Antibody variants against a DUF493 protein

The starting design is an antibody Fv that sits across strands and an adjoining helix of its target, a DUF493 domain-containing protein from Ignavibacteriales. All structures and binding outcomes here are computational estimates, and none has been measured.

Target: MILDENSKRPEIEYPCNWDYKIIGTDVSEMVKVIEEAVGDLTYEITPSNISKKGNYFSLNLTVFVPSEIVRDIIFQKVSASSFVKIVF

Starting design: VH: QVQLVQSGAEVKKPGASVKVSCKASGYNIISHFMHWVRQAPGQGLEWMGYIRPDNGDTKYAQNFQDRVTMTRDTSISTAYMELSRLRSDDTAVYYCARVDIRKRRSTAFAYWGQGTTVTVSS VL: DIVMSQSPSSLSASVGDRVTITCKSSQSPDNAQLLRASLAWYQQKPGKSPKLLIYWASNLASGVPDRFSGSGSGTDFTLTISSLQPEDFATYYCQQSINTVTFGQGTKLEIK

Here is the predicted structure of the unmutated complex.
């Protein structure tokens, strides 16, 4: 997609729920990182499994975020953990 | 204080549909998924699915996939569950349920509606 | 489909007894960490909505007395009531929530 002065990014109205998919190696440590990142925001973690054989674990995280800045800070904090391999 | 208040008891004939409402108060309905669980007389709990009230997305349990429709009207803070092509074994108490505000490490339902009895008989 | 098998289906006990209820999952042992994170216990009295007791296998829900405890490893989990009180006679359900939600069939705890 090519952006010019007449193009606009999709507007996201805040506050809103934002979804992250978090893949990592230790569910307990991943949840600790998530809780530190979300602070006192409203959130829900839904466990799911992407990979067989127990190598990686998938958590779906929904957070009721007040702004794009907070949304992006949560992404950065969760991504920084050595227990987290991928965040979508 | 979070409250989930459901519509009243229903008596239906086989082949009909029923639509149960769940009115939420004490929080913004768009901030949490709304789940539906039923319980036949003398039986256990059976999860039916959820709706995300913010965008209307749903996930249904396999057993209900072709007969259940979950909707919401955020302007009146209300979620709905509609079950079609009713059979006598759909006789049950139907609950809406929601996770806790701050203890959401898993899908664990801290808040439940009072239940809606649906009786399906000829 | 994931099955949560509770045992026993019913039991009789007296006030003051220690009671243990088990819940076994058909989930793969490879998913034990996810299963533990998804495991909850509920209490339900006749004519009432279920009440959350335990989440994440061992965490007490708000307002639940500490005579209730949860434990488990792998795919096997237990709910323990250390000293039964008159208000504890009820039906108990375990629950898992990986992808979908599945309840155990229930354990009815009755007065002996």
């Amino acid at each position: 997609m090519i952006l010019d002065e007449n193009s606009k990014r999709p507007e996201i109205e805040y506050p809103c729920n934002w979804d992250y998919k978090i893949i990592g190696t230790d569910v307990s440590e991943m949840v600790k990182v998530i809780e530190e990142a979300v602070g006192d925001l409203t959130y829900e973690i839904t466990p799911s499994n992407i990979s067989k054989k127990g190598n990686y674990f998938s958590l779906n995280l929904t957070v009721f975020v007040p702004s794009e800045i907070v949304r992006d800070i949560i992404f950065q904090k969760v991504s920084a953990s050595s227990f987290v391999k991928i965040v979508f | 204080q979070v409250q989930l208040v459901q519509s009243g008891a229903e008596v239906k004939k086989p082949g009909a549909s029923v639509k149960v409402s769940c009115k939420a108060s004490g929080y913004n309905i768009i901030s949490h998924f709304m789940h539906w669980v039923r319980q036949a007389p003398g039986q256990g709990l059976e999860w039916m699915g959820y709706i995300r009230p913010d965008n209307g997305d749903t996930k249904y349990a396999q057993n209900f996939q072709d007969r259940v429709t979950m909707t919401r009207d955020t302007s009146i803070s209300t979620a709905y569950m509609e079950l079609s092509r009713l059979r006598s074994d759909d006789t049950a108490v139907y609950y809406c349920a929601r996770v806790d505000i701050r203890k959401r490490r898993s899908t664990a339902f801290a808040y439940w509606g009072q239940g809606t009895t649906v009786t399906v008989s000829s | 489909d994931i099955v949560m098998s509770q045992s026993p289906s019913s039991l009789s006990a007296s006030v003051g007894d220690r009671v243990t209820i088990t819940c076994k999952s058909s989930q793969s042992p490879d998913n034990a960490q996810l299963l533990r994170a998804s495991l909850a216990w509920y209490q339900q009295k006749p004519g009432k909505s279920p009440k959350l007791l335990i989440y994440w296998a061992s965490n007490l829900a708000s307002g639940v007395p500490d005579r209730f405890s949860g434990s488990g490893s792998g795919t096997d989990f237990t709910l323990t009531i250390s000293s039964l009180q008159p208000e504890d006679f009820a039906t108990y359900y375990c629950q898992q929530s990986i992808n979908t939600v599945t309840f155990g069939q229930g354990t009815k705890l009755e007065i002996k």

Binder residues are marked HC (heavy chain) or LC (light chain), and unmarked residues are the target's. Numbering is sequential along each chain. The HC loops reach Asn17, Asp19, Glu35 and the strand around Glu44, while the LC loops cover Val27, Pro47 and Phe57. Each step mutates the baseline, the best design so far.

1. HC Asp54 hydrogen-bonds to Asn17, and HC Arg102 grazes Asp40 and Tyr43. Does HC D54L/R102N loosen the binder's hold? Yes, the predicted hold is reduced, and the baseline stays. No reliable pose emerges, so the cause is uncertain, although leucine cannot make the side-chain hydrogen bond and asparagine removes a positive charge near Asp40.

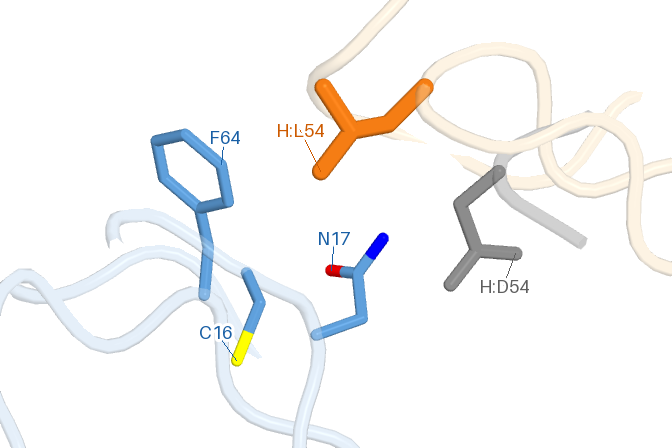
HC D54L near Asn17 and Phe64, with the old side chain gray, the new one orange and target residues blue. Dashes in these pictures mark polar contacts in a single prediction; the discussion ignores those that don't recur across predictions.

2. HC Arg105 lies against Val31 and forms a salt bridge with Glu35, while LC Ser97 brushes Thr46 and Pro47. How does HC R105E/LC S97A compare with the baseline? It probably matches it and is not kept. HC Glu105 makes no lasting contact, and LC Ala97 only skims Pro47. HC Arg104 gives up Tyr43 and Ile45 contacts and takes over the salt bridge, which may cushion the charge reversal.

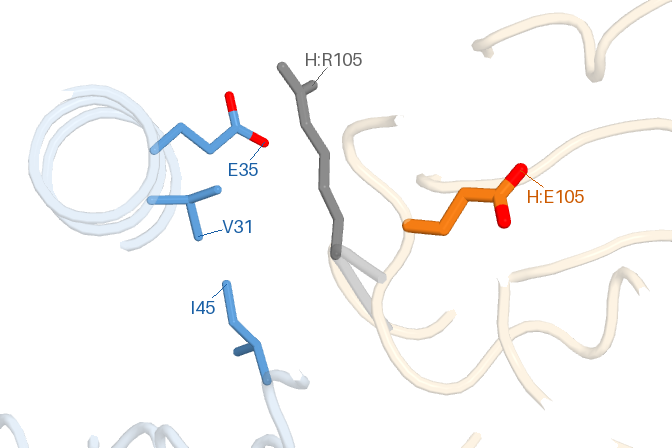
HC R105E with Val31, Glu35 and Ile45.

3. HC Phe33 lightly touches Glu44 and Thr62, and LC Trp56 rests on Ser28. Would HC F33Y/LC W56L be expected to raise or lower binding? Lower it greatly, so both mutations are dropped. The complex cannot be modelled with confidence. The added hydroxyl may lack room, or leucine may fail to replace the broad tryptophan ring.

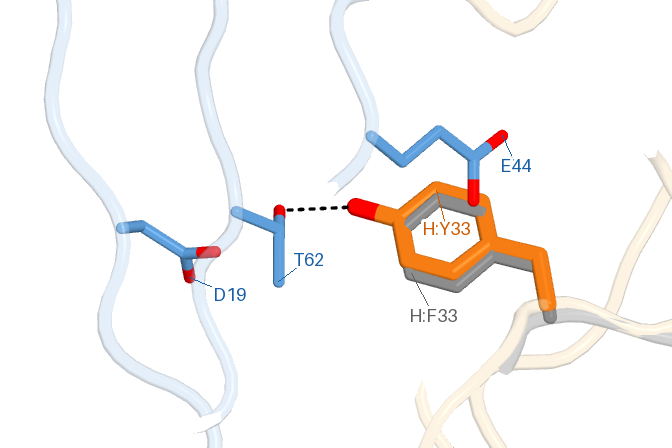
HC F33Y with Asp19, Glu44 and Thr62.

4. HC Arg105 meets Val31 and Glu35, and LC Asp30 lies against Lys53. Does HC R105Y/LC D30E weaken the hold? No, the predicted hold is about the same, and the baseline stands. HC Tyr105 keeps the Val31 contact without the salt bridge, and LC Glu30 touches Gly54. That salt bridge therefore seems dispensable.

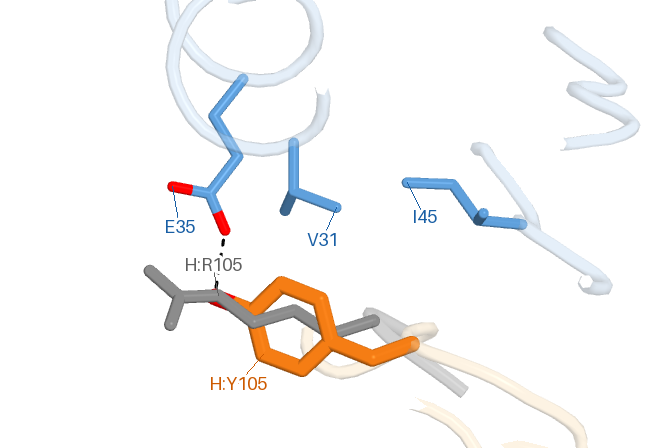
HC R105Y beside Val31, Glu35 and Ile45.

5. HC Arg102 grazes Asp40 and Tyr43, while LC Gln33 nestles against Val27 and Phe57 and hydrogen-bonds to the Val27 backbone. How does HC R102F/LC Q33Y fare against the baseline? It probably underperforms by a wide margin and is discarded. There is no dependable pose to inspect, but a rigid ring may fit poorly where a slender amide reached the backbone. Losing the arginine could also contribute.

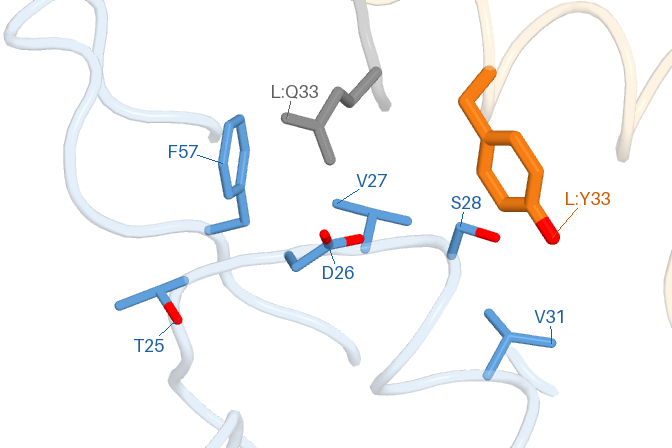
LC Q33Y among Val27, Ser28 and Phe57.

6. LC Gln33 bonds to the Val27 backbone, and LC Ile98 covers Pro47 and Ser48. Should LC Q33M/I98H raise or lower binding? Lower it sharply, by prediction, so neither is kept. The binder's placement becomes uncertain. Methionine resembles glutamine in size but cannot donate its hydrogen bond, and histidine puts a polar ring at a nonpolar proline. Either could be responsible.

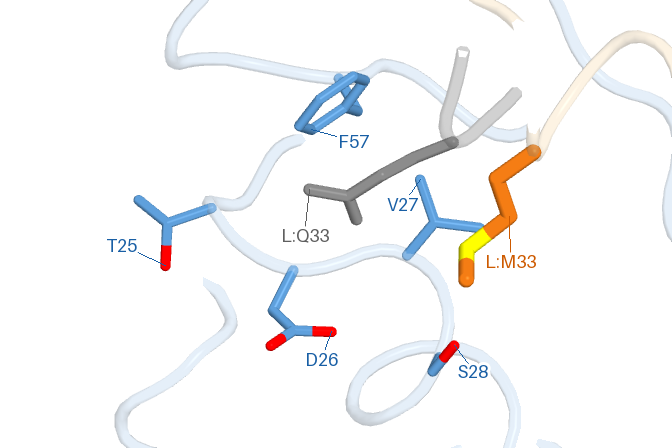
LC Q33M near Asp26, Val27 and Phe57.

7. HC Ser31 touches Phe64, HC Ile101 has no lasting partner, and LC Asp30 meets Lys53. Does HC S31K/HC I101S/LC D30I reduce the hold? No, the predicted hold becomes firmer, and all three enter the baseline. HC Lys31 stays on Phe64, HC Ser101 brushes Thr42, and LC Ile30 lies against Lys52. Lysine's long stem may cover the ring better, and serine may suit the loop better than an unused hydrophobic group, but their effects cannot be separated.

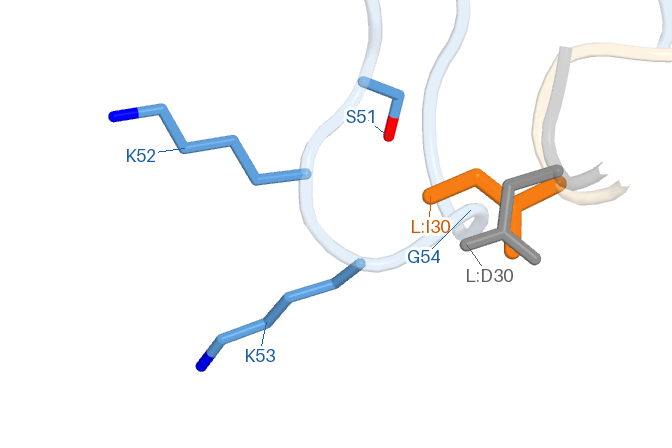
LC D30I beside Lys52, Lys53 and Gly54.

8. HC Arg52 forms a salt bridge with Asp19, and HC Ser101 just reaches Thr42. How does HC R52M/S101P measure up? It probably falls far below the baseline and is set aside. No trustworthy pose results. Methionine cannot pair with the acid, while proline restricts the backbone and may distort the loop.

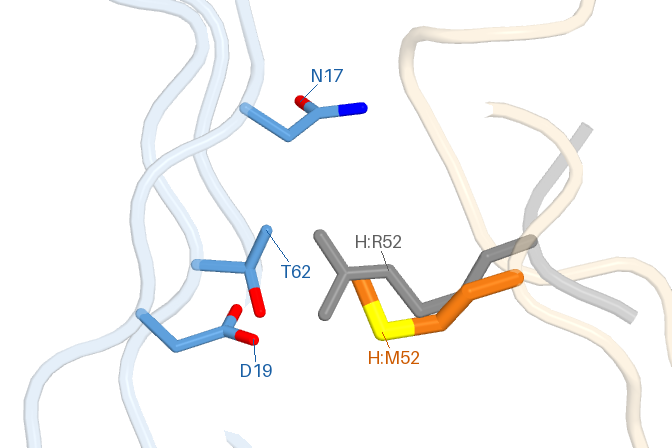
HC R52M with Asn17, Asp19 and Thr62.

9. HC Lys103 hydrogen-bonds to the Gly39 backbone, and LC Asn31 skims Ser51. Would HC K103T/LC N31H raise or lower predicted binding? Neither, most likely, so the baseline remains. HC Thr103 has no stable partner, but LC His31 and LC Ile30 reach Ile50, and HC Arg104 bonds to the Leu41 backbone. The gains may simply offset the loss.

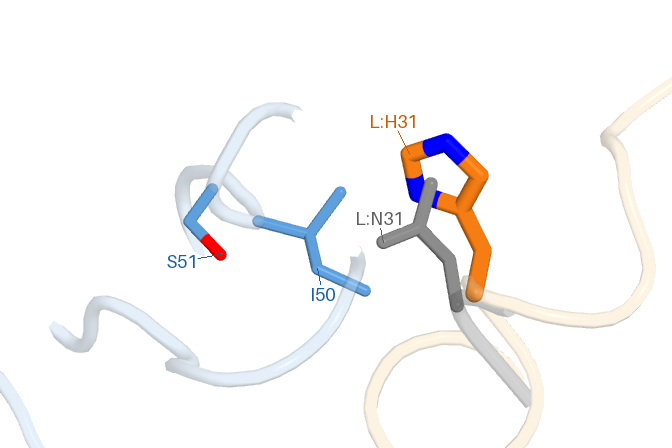
LC N31H near Ile50 and Ser51.

10. LC Ile30 rests on Lys52, and LC Asn31 makes only slight contact with Ser51. Does LC I30E/N31Y loosen the hold? No, the computed hold becomes much firmer, and this is the new baseline. Both new residues contact Ile50, and LC Tyr31 also covers Asn49. Elsewhere, HC Lys31 gains Thr42 and HC Ser101 gains Tyr43. The large ring plausibly suits this partly hydrophobic strand, though it is not tested apart from the glutamate.

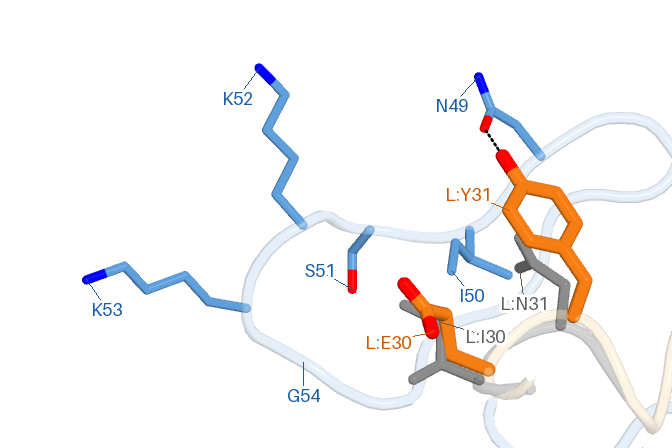
LC I30E/N31Y along the target from Asn49 to Gly54.

11. HC Val99 sits against Glu44, and LC Ile98 against Pro47 and Ser48. How does HC V99H/LC I98F compare with the baseline? It probably underperforms badly and is dropped. HC His99 scarcely reaches Glu44, and LC Phe98 keeps Pro47 but loses Ser48. Rings may be too bulky at these sites, although such modest contact changes do not fully explain so large a fall.

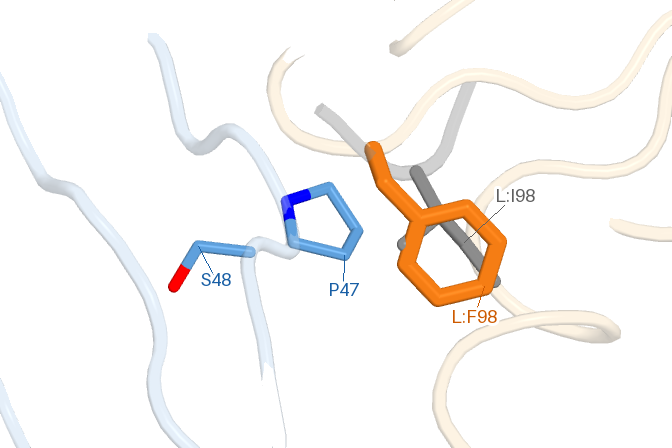
LC I98F with Pro47 and Ser48.

12. HC Thr107 grazes Ile45 and Pro47, and LC Ser97 grazes Thr46 and Pro47. Would HC T107M/LC S97Y be expected to raise or lower binding? Raise it, most likely, and both are carried forward. HC Met107 settles onto Ile45 and Pro47, and LC Tyr97 onto Thr46, while LC Ile98 lets go of Ser48. The larger side chains appear to fill space along the strand.

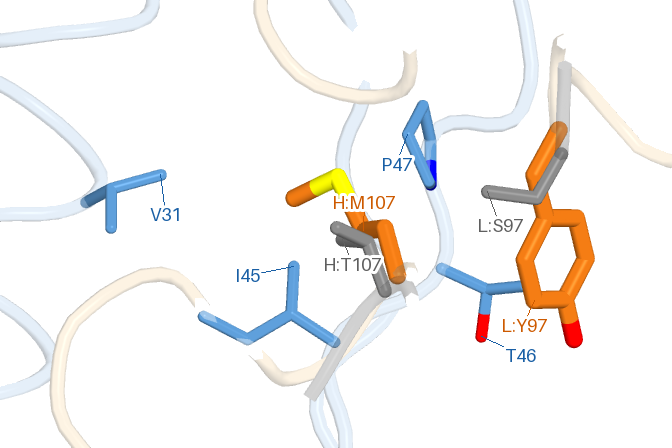
HC T107M/LC S97Y around Ile45, Thr46 and Pro47.

13. HC Met107 covers Ile45 and Pro47, and LC Tyr97 covers Thr46. Does HC M107T/LC Y97M reduce the hold? No, the predicted hold is essentially unaffected, and the baseline is retained. HC Thr107 keeps Pro47, which LC Met97 only brushes. LC Ile98 picks up Ser48 and Asn49, and LC Tyr31 trades Ile50 for Phe57, so neighbouring residues may be compensating.

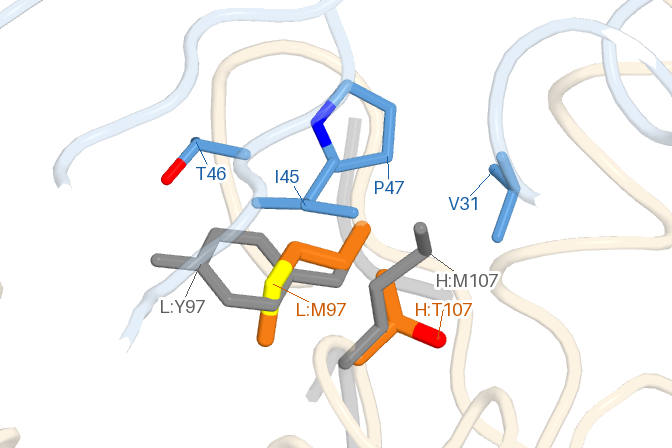
HC M107T/LC Y97M beside Ile45, Thr46 and Pro47.

14. In the current baseline, HC Ser101 hydrogen-bonds to Tyr43 through both side chain and backbone, and HC Arg104 bonds to Ser28 and Glu35. How does HC S101K/R104I fare? It probably underperforms the baseline and is not kept. Neither new residue stays in contact with the target. The lost hydrogen bonds are a likely cause, though each position's share is unknown.

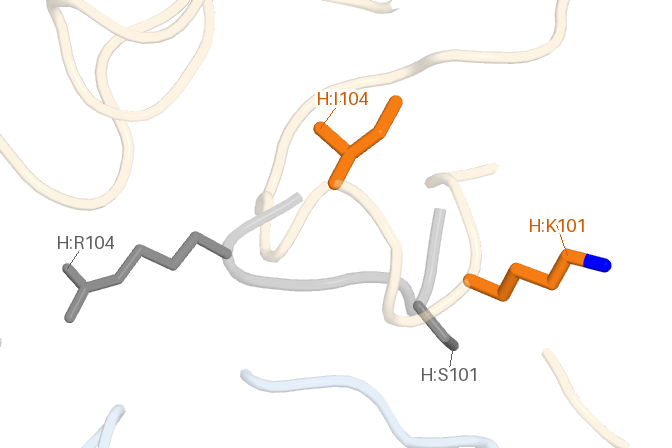
HC S101K/R104I, with the earlier binder superimposed on the new pose.

15. HC Asp54 bonds to Asn17, HC Val99 now only brushes Glu44, and LC Asn99 pairs backbone to backbone with Pro47. Would HC D54G/HC V99I/LC N99R raise or lower predicted binding? Neither appreciably, so the baseline stays. HC Gly54 loses the hydrogen bond, and HC Ile99 remains marginal. LC Arg99 keeps the backbone pairing, which needs no particular side chain, and adds bonds to Ser48 and Asn49 that may balance the loss.

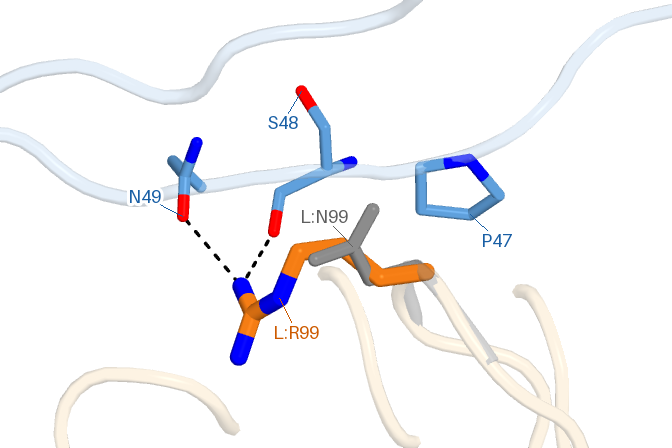
LC N99R with Pro47, Ser48 and Asn49.

16. HC Ile30 rests on Phe64 and bonds to Asn17 through its backbone, while HC Arg52 pairs with Asp19. Does HC I30L/R52Y weaken the hold? Yes, the modelled hold is reduced, and neither is kept. HC Leu30 retains the backbone bond but leaves Phe64. HC Tyr52 bonds to Asn17 and touches Thr62, while HC Asp54 and HC Phe33 lose their respective packing there. The new contacts apparently cannot repay those losses and the missing salt bridge.

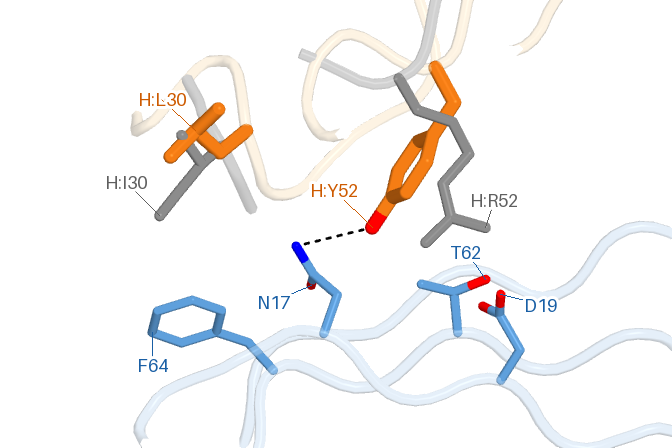
HC I30L/R52Y with Asn17, Asp19, Thr62 and Phe64.

The best design overall comes from step 12 and is predicted, with a confidently modelled interface, to bind far better than the start. It carries HC S31K/I101S/T107M and LC D30E/N31Y/S97Y.

Final design: VH: QVQLVQSGAEVKKPGASVKVSCKASGYNIIKHFMHWVRQAPGQGLEWMGYIRPDNGDTKYAQNFQDRVTMTRDTSISTAYMELSRLRSDDTAVYYCARVDSRKRRSMAFAYWGQGTTVTVSS VL: DIVMSQSPSSLSASVGDRVTITCKSSQSPEYAQLLRASLAWYQQKPGKSPKLLIYWASNLASGVPDRFSGSGSGTDFTLTISSLQPEDFATYYCQQYINTVTFGQGTKLEIK

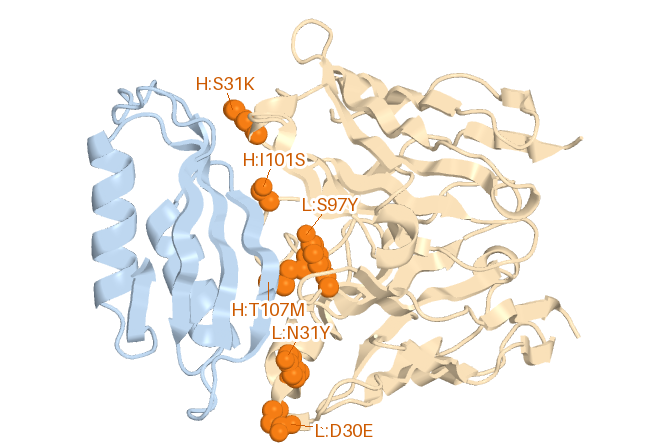
The whole final complex, with the target pale blue, the binder pale orange and side chains that differ from the start as orange spheres.

The predictions favor a binder that follows the target from Thr42 to Ile50, mixing hydrogen bonds with close packing. That means a small hydroxyl side chain at HC 101 for Tyr43, and tyrosine at LC 31, alongside LC Glu30, for Asn49 and Ile50. HC Met107 and LC Tyr97 fill the space between, although threonine and methionine there do about as well. On either flank, the favored designs keep HC Arg52 paired with Asp19, HC Ile30 on Phe64, LC Gln33 and LC Leu34 on Val27 and Phe57, and LC Trp56 on the helix. HC Phe33 stays against Glu44.

HC 103, HC 105 and LC 99 appear more tolerant of change. The predictions disfavor variants that replace HC Arg52 or LC Gln33, put rings at LC 98 or HC 99, or strip the hydrogen bonds from HC 101 and HC 104. Replacing HC Arg102, HC Phe33 or LC Trp56 also accompanies losses. Because every step combines mutations, each of these preferences is an inference.